# An antibody Fv against an Acinetobacter DUF2218 domain

An arginine near the end of a helix, just before a short loop, marks a site rich in basic residues and histidines on the target, a DUF2218 domain-containing protein from an unclassified Acinetobacter. All structures and outcomes described here were computed, and none was checked by experiment.

Target sequence: MKTTTTIESSEALRIAKRLSNHWKHKFDVANTDDQYQIFMPKVTVELSIQPDQLHVSIVNKEEISLEELIRLENIVLDHINRMVQADYQVVWSRES

Starting Fv: VH: EVQLVESGGGLVQPGGSLRLSCAASGFTISDSPIHWVRQAPGKGLEWVAAISDDGEDTYYADSVKGRFTISADTSKNTAYLQMNSLRAEDTAVYYCSRDVLDFFEAVWGQGTLVTVSS VL: DIQMTQSPSSLSASVGDRVTITCRASQDGLGFAAWYQQKPGKAPKLLIYSYRTLQSGVPSRFSGSRSGTDFTLTISSLQPEDFATYYCQQSLYYPFTFGQGTKVEIK

Structure prediction before any mutation:
Amino acid sequence: MKTTTTIESSEALRIAKRLSNHWKHKFDVANTDDQYQIFMPKVTVELSIQPDQLHVSIVNKEEISLEELIRLENIVLDHINRMVQADYQVVWSRES
Amino acid sequence: EVQLVESGGGLVQPGGSLRLSCAASGFTISDSPIHWVRQAPGKGLEWVAAISDDGEDTYYADSVKGRFTISADTSKNTAYLQMNSLRAEDTAVYYCSRDVLDFFEAVWGQGTLVTVSS
Amino acid sequence: DIQMTQSPSSLSASVGDRVTITCRASQDGLGFAAWYQQKPGKAPKLLIYSYRTLQSGVPSRFSGSRSGTDFTLTISSLQPEDFATYYCQQSLYYPFTFGQGTKVEIK
């Protein structure tokens, strides 16, 4: 199961680097030139970088409740906003 | 054990300067933003300054802009607050903190007292 | 700058009471607020970040919520150790700002 959103931003690389640096203290992280991954216990957060967009995926490793998934979506968005002091508003697309 | 330790406080005359240090142990200061927060005697908390994890961005409260400078030295695992043109209203206990965004353990120092008096 | 207007400035309550402290932001769209507890002579202690998430080791009687520009800290059943001053902090846009504080006194 996978939930995704796209953030229109020219700061996609800065967001991904800062977020990876923030979470590497607690989770394993990995990256290529254009993708960052944060390996959490129940999900992997994937950040794909384009010149004017940040594509964000939350990929489930195991079953989680909708309530728990919504909480994770909010946590990820809140942190993205904090990295660049923005107030992005997004709609998440959930695939079943 | 994760710690932040402030030092460099003391008595200084108006117009003087001090440099505060915030030494980190148990984590690397480039892991997260570092903040300075102050509290005047008998008063509330006031956010003073922040430096981004990569050191590229610095931010200041209006009350200290142009007088205070935050910096970090990753080789010494220490952040600094250079305070110039000090005023009586800068008298406070100064705390440094690693602000918690989600899963981090909150880390605050015990504070260092700065007294600005003739 | 975003101001955080905290109310009440003080309150008295009995052990077991439900206590609510409100912090109003001067600007819509804030996603981040933090709540701190401070006891006399001590450094502040983080209770809640991201307006709703308890810091590790904080008792479950503490909770946080948001409605529009209003952020709320609730203590569901006040305990004697909850005597303290509480501060909200806007923690999304620099410069960050604290509310004025709320002193909670036990009757």

Residues are numbered sequentially along each chain, without an antibody numbering scheme. Each variant was compared with the parent sequence, meaning the best design up to that point.

## The binding loops of both chains

Heavy-chain S30G/L101S/F103Y (CDR-H1 and CDR-H3), combined with light-chain R52K (CDR-L2), reduced predicted binding. Neither this variant nor the starting Fv could be placed reliably on the target, so contacts offered no explanation.

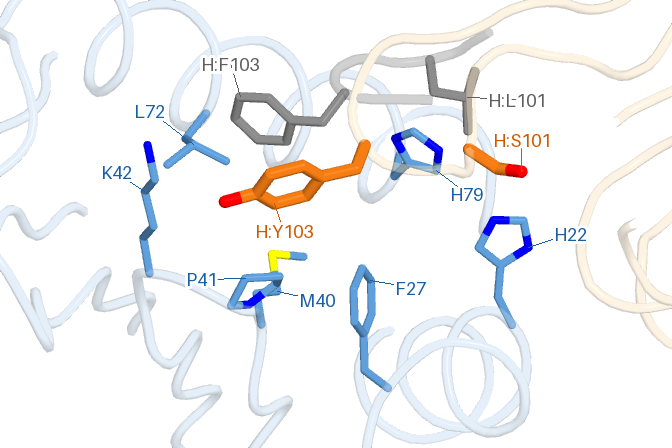
Heavy-chain L101S/F103Y with target H22, F27 and H79; in close-ups, old side chains are gray, new ones orange and target residues blue. Only one of the repeated predictions is pictured each time, with dashes for its possible hydrogen bonds; the text goes by what most predictions agree on, which may be fewer bonds.

Light-chain Y94I, in CDR-L3, also lowered predicted affinity. The binding mode remained uncertain with either the aromatic ring or the branched aliphatic side chain.

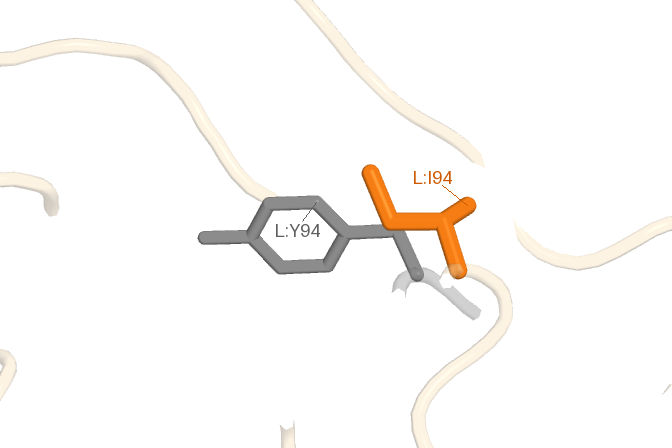
Light-chain Y94I, with no target residue close enough to draw.

With light-chain Y93R, one position earlier, predicted binding improved. The Fv now took up a defined position, with the arginine hydrogen-bonded to the backbone of target Q85. A long, positively charged donor plausibly suited this loop, which also carries the acidic D87. The edit was kept.

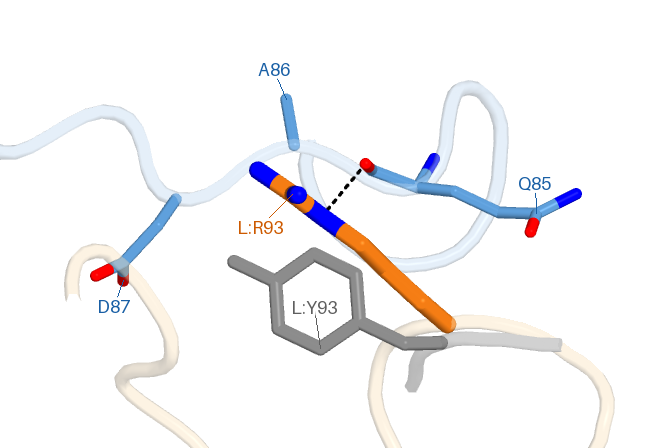
Light-chain Y93R with target Q85, A86 and D87.

Heavy-chain S52T, in CDR-H2, left predicted binding essentially unchanged. Neither side chain made lasting contact with the target, and serine was retained.

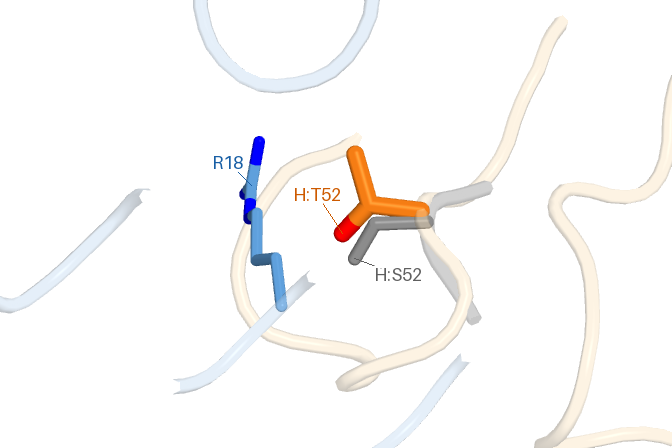
Heavy-chain S52T with target R18.

Light-chain L30D, in CDR-L1, was predicted to bind more weakly. The leucine had only grazed target D87, and with aspartate the placement of the Fv became uncertain. Repulsion between the acids was a possible cause in this background.

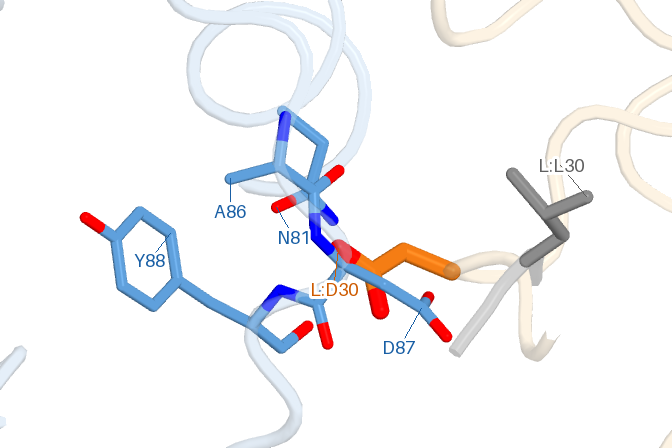
Light-chain L30D with target N81, A86, D87 and Y88.

For heavy-chain D53Y/L101Y, predicted affinity fell sharply. Heavy-chain D53 had rested against target H22 and hydrogen-bonded to it, while L101 had lain against target H79 and R82, its backbone bonded to H79. The variant had no reliable binding mode. Either bulky ring may have crowded the interface.

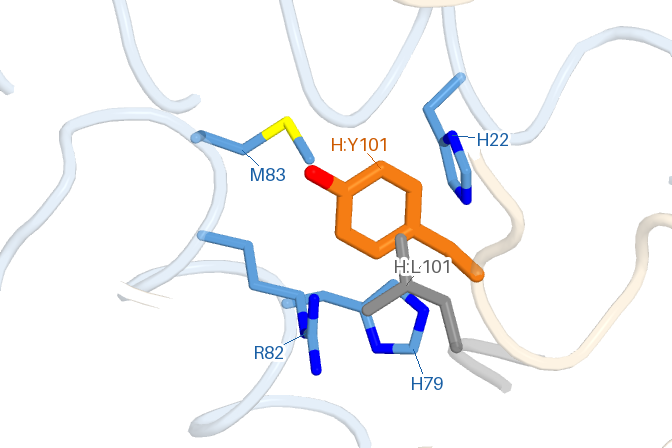
Heavy-chain L101Y with target H22, H79, R82 and M83.

Light-chain Y94T was expected to reduce affinity. The tyrosine had lain against target Q85 and formed a backbone hydrogen bond with it, whereas the threonine variant could not be placed with confidence. Together with the isoleucine result, this suggested that a smaller, branched side chain could not replace the ring.

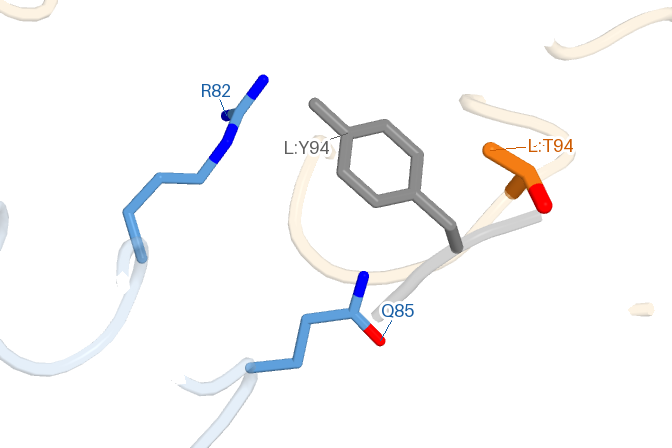
Light-chain Y94T with target R82 and Q85.

Heavy-chain D54T made no appreciable difference to predicted binding. This CDR-H2 position had no persistent contact before or after the edit, and aspartate stayed.

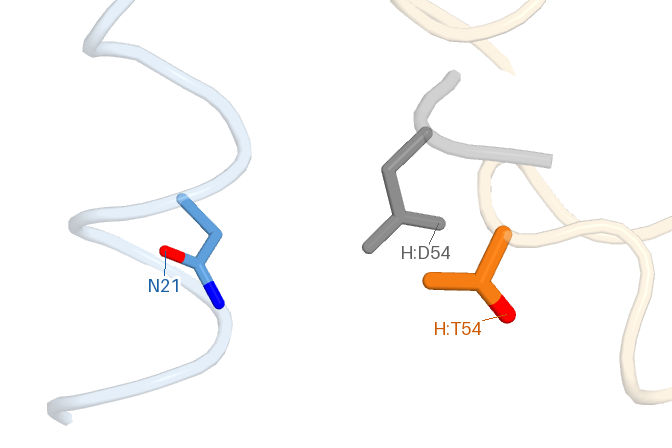
Heavy-chain D54T with target N21.

## CDR-H3 and CDR-H2

Predicted affinity rose with heavy-chain D99E, which entered the parent sequence. Both acids formed a salt bridge with target R82, but the Fv shifted with the longer one. Heavy-chain S30 and D53 gained hydrogen bonds to target N21 and heavy-chain F103 met target F27, while light-chain F32 left R82. The benefit may have come from this repositioning.

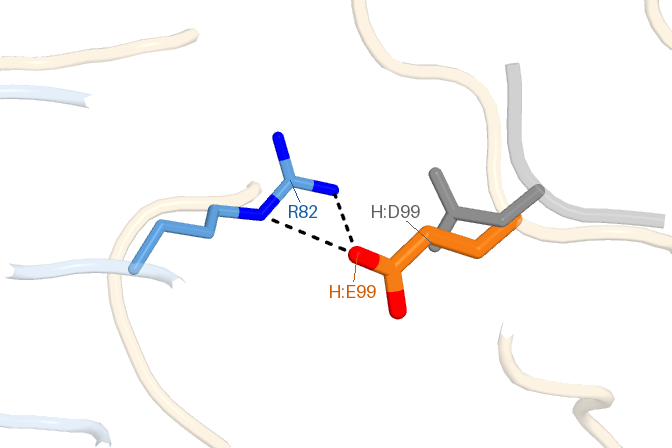
Heavy-chain D99E with target R82.

Heavy-chain L101E greatly reduced predicted binding. The leucine had nestled among target H22, H79 and R82. Glutamate hydrogen-bonded to H22, W23 and H79 but lost R82, as did light-chain F96, and heavy-chain D102 lost its bond to H79. In this arrangement, the new bonds may not have repaid the cost of partly burying a charge.

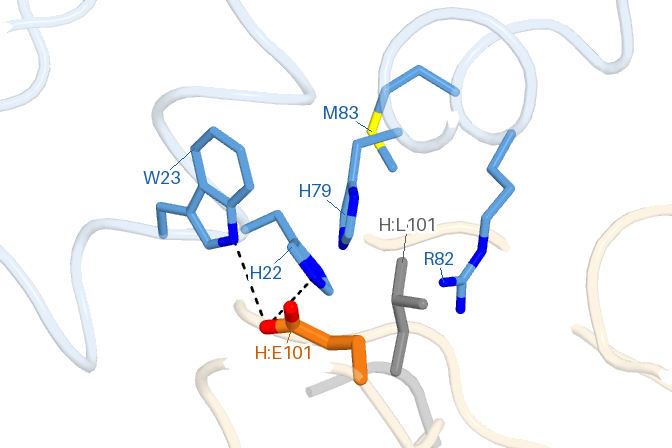
Heavy-chain L101E with target H22, W23, H79 and R82.

Heavy-chain S52T, applied to the updated parent sequence, was predicted to bind far more weakly. Serine had just brushed target R18, and threonine pressed against it. That small change did not readily explain so large a loss, although the shifted Fv may have left less room for a methyl group.

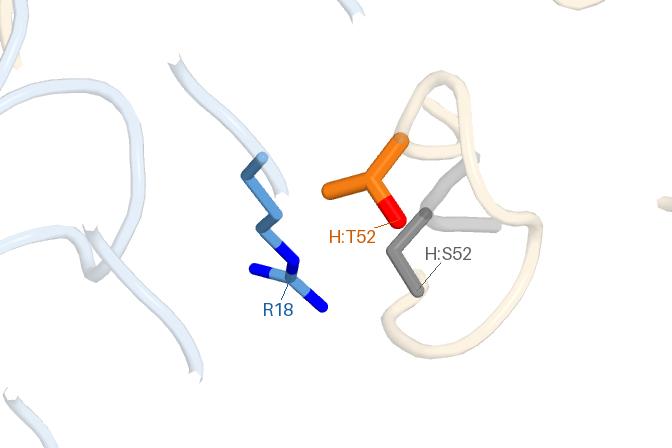
Heavy-chain S52T with target R18.

## CDR-L1, CDR-L3 and the heavy-chain loops

Heavy-chain D102Y together with light-chain F32K/L92S/Y94N caused a large decrease in predicted affinity. Heavy-chain D102 had hydrogen-bonded to target H79. In the light chain, F32 had rested on target D78, L92 had skimmed R82 and Q85, and Y94 had held Q85. No dependable binding mode remained, and the loss could not be assigned to one edit.

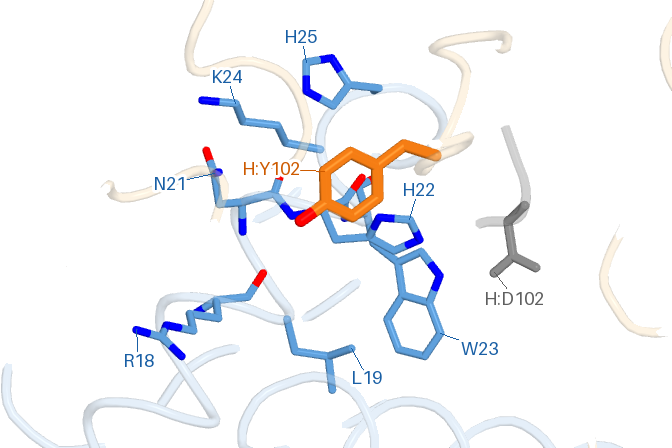
Heavy-chain D102Y with target N21, H22, W23 and H25.

Heavy-chain Y59E with light-chain L30H was expected to reduce affinity substantially. The CDR-H2 tyrosine had lain against target Q85, and glutamate made no lasting contact in its place. The histidine reached target D87, which leucine no longer touched, but the Fv sat differently overall. Either edit could have been responsible.

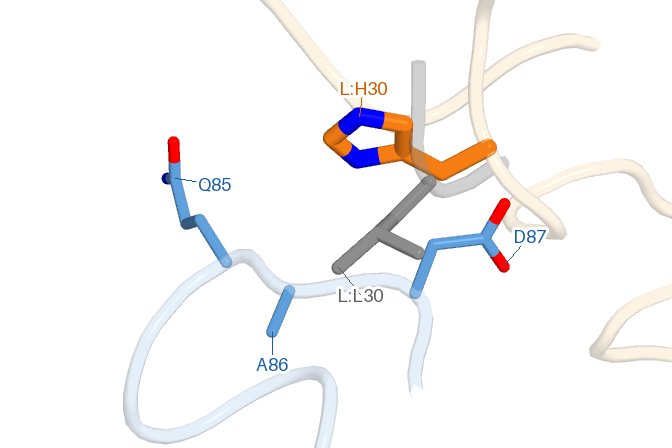
Light-chain L30H with target Q85, A86 and D87.

Predicted binding was about the same with heavy-chain V100W. Neither valine nor the much larger tryptophan engaged the target consistently, and valine was kept.

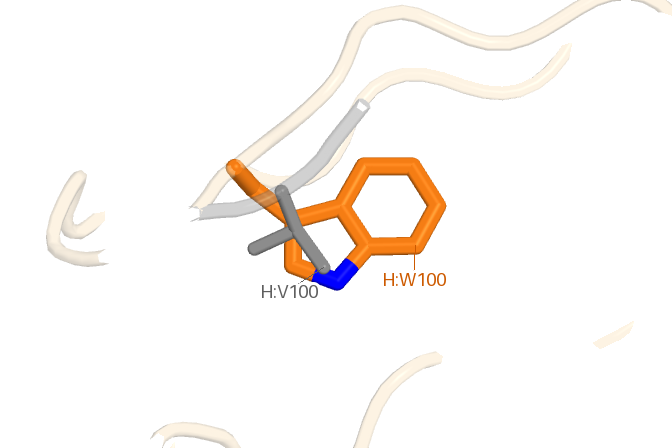
Heavy-chain V100W, with no target residue near enough to draw.

Light-chain L30D/L92R produced a large rise in predicted affinity, and both edits were carried forward. Where L92 had made only glancing contact, arginine lay along target N81, hydrogen-bonded with Q85 and the A86 backbone, and formed a salt bridge with D87. Heavy-chain D31 and S32 gained bonds to target H25, although heavy-chain D57 lost its salt bridge with target R14. Light-chain D30 sat near the like-charged target D78 and had lowered predicted affinity when tried alone. The arginine was therefore the likelier source of the gain, though it was never tested separately.

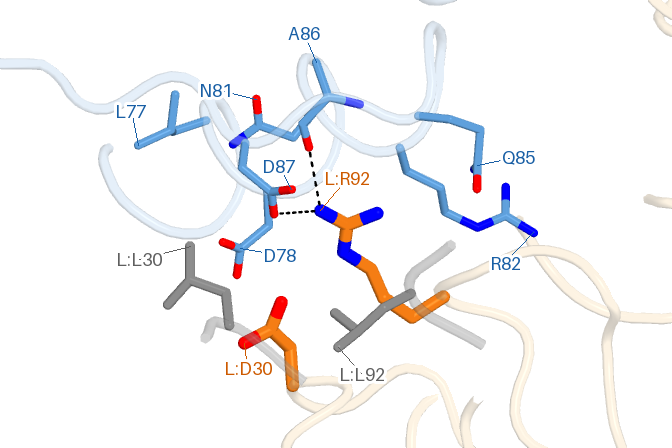
Light-chain L30D/L92R with target D78, N81, Q85, A86 and D87.

## CDR-H3 and its neighbouring loops

Heavy-chain E99D/L101E/F103L/F104G was predicted to bind more tightly and became the parent sequence. Position 99 kept its salt bridge with target R82. L101 had by now moved against target H22, H25 and K26, whereas E101 lay against R82. The phenylalanines had made no lasting contact, but L103 and G104 both hydrogen-bonded through their backbones to target H25. Heavy-chain D102 gained a bond to target H22, while heavy-chain S32 lost its bond to H25. Smaller side chains may have let the loop settle into a shape that accommodated E101, but no edit could be credited individually.

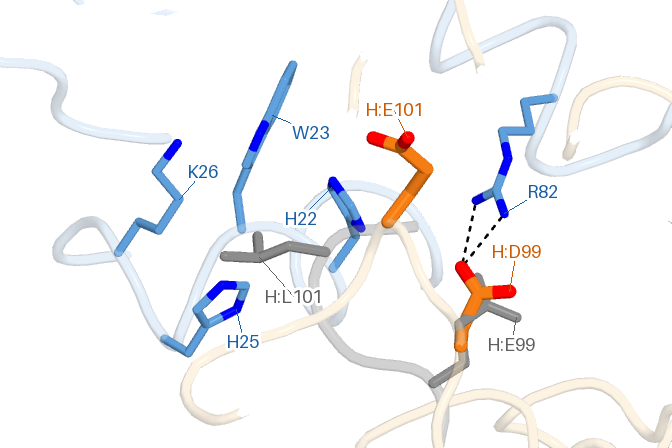
Heavy-chain E99D/L101E with target H22, H25, K26 and R82.

With heavy-chain D99G and light-chain Y94D, predicted affinity dropped steeply. The edits removed the acid paired with target R82 and the ring lying against target Q85, and the Fv could no longer be positioned reliably. Both losses may have contributed.

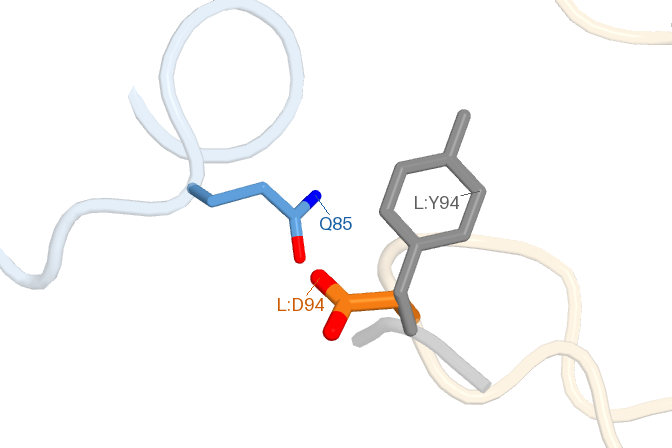
Light-chain Y94D with target Q85.

Heavy-chain D53Y/V100E also reduced predicted binding by a wide margin. D53 had formed a salt bridge with target R18 and a hydrogen bond to N21. Tyrosine instead lay against R18, N21, H22 and M83 and bonded to H22. V100 had scarcely reached target R82, while glutamate bonded to H22 and H25. Elsewhere, heavy-chain S30, Y59 and E101 lost their contacts with target N21, Q85 and R82, respectively. The new contacts apparently did not compensate for these losses and the missing salt bridge.

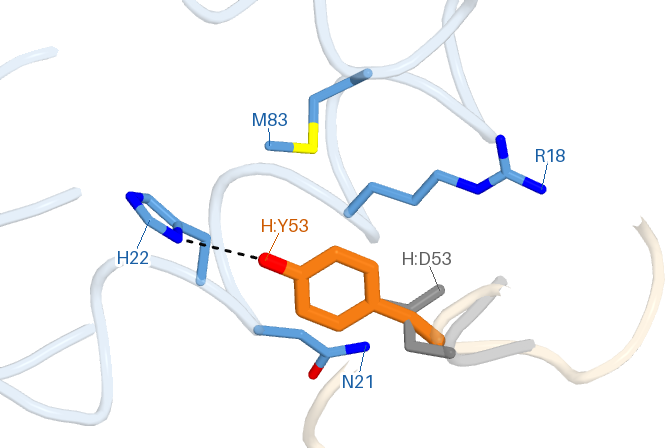
Heavy-chain D53Y with target R18, N21, H22 and M83.

## The interface as a whole

The best design carried heavy-chain L101E/F103L/F104G and light-chain L30D/L92R/Y93R. It was predicted to bind far more tightly than the starting Fv, with a confidently modelled interface.

Final Fv: VH: EVQLVESGGGLVQPGGSLRLSCAASGFTISDSPIHWVRQAPGKGLEWVAAISDDGEDTYYADSVKGRFTISADTSKNTAYLQMNSLRAEDTAVYYCSRDVEDLGEAVWGQGTLVTVSS VL: DIQMTQSPSSLSASVGDRVTITCRASQDGDGFAAWYQQKPGKAPKLLIYSYRTLQSGVPSRFSGSRSGTDFTLTISSLQPEDFATYYCQQSRRYPFTFGQGTKVEIK

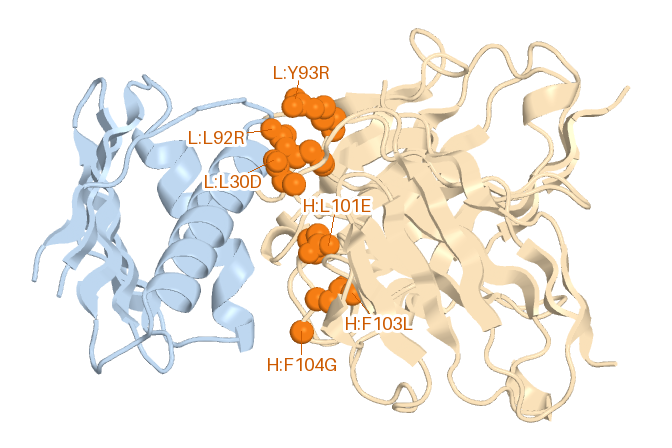
The final complex, with the target pale blue, the Fv pale orange and side chains that differ from the start as orange spheres.

The predictions favored charge matched to each part of the site. At the target Q85–D87 loop, they favored arginines at light-chain 92 and 93, both paired with D87 in the final model, and tyrosines at light-chain 94 and heavy-chain 59 against Q85. Target R82 was served by an acid at heavy-chain 99, with heavy-chain E101 and light-chain F32 and F96 alongside. Heavy-chain D31, D53, D54, E56 and D57 met the basic target residues R14, R18 and K24, although D54 was replaceable in an earlier binding mode. Target H22 bonded to heavy-chain D102, and H25 to the CDR-H3 backbone once positions 103 and 104 were smaller.

The predictions disfavored every variant that replaced light-chain Y94 or put tyrosine at heavy-chain 53, and also threonine at heavy-chain 52 once it met target R18. Acids at light-chain 30 and heavy-chain 101 were accepted only alongside other edits, and light-chain D30 and R52 remained near like charges on target D78 and R71. Extra hydrogen bonds did not reliably raise predicted affinity when contacts with R82 or Q85 were given up in exchange.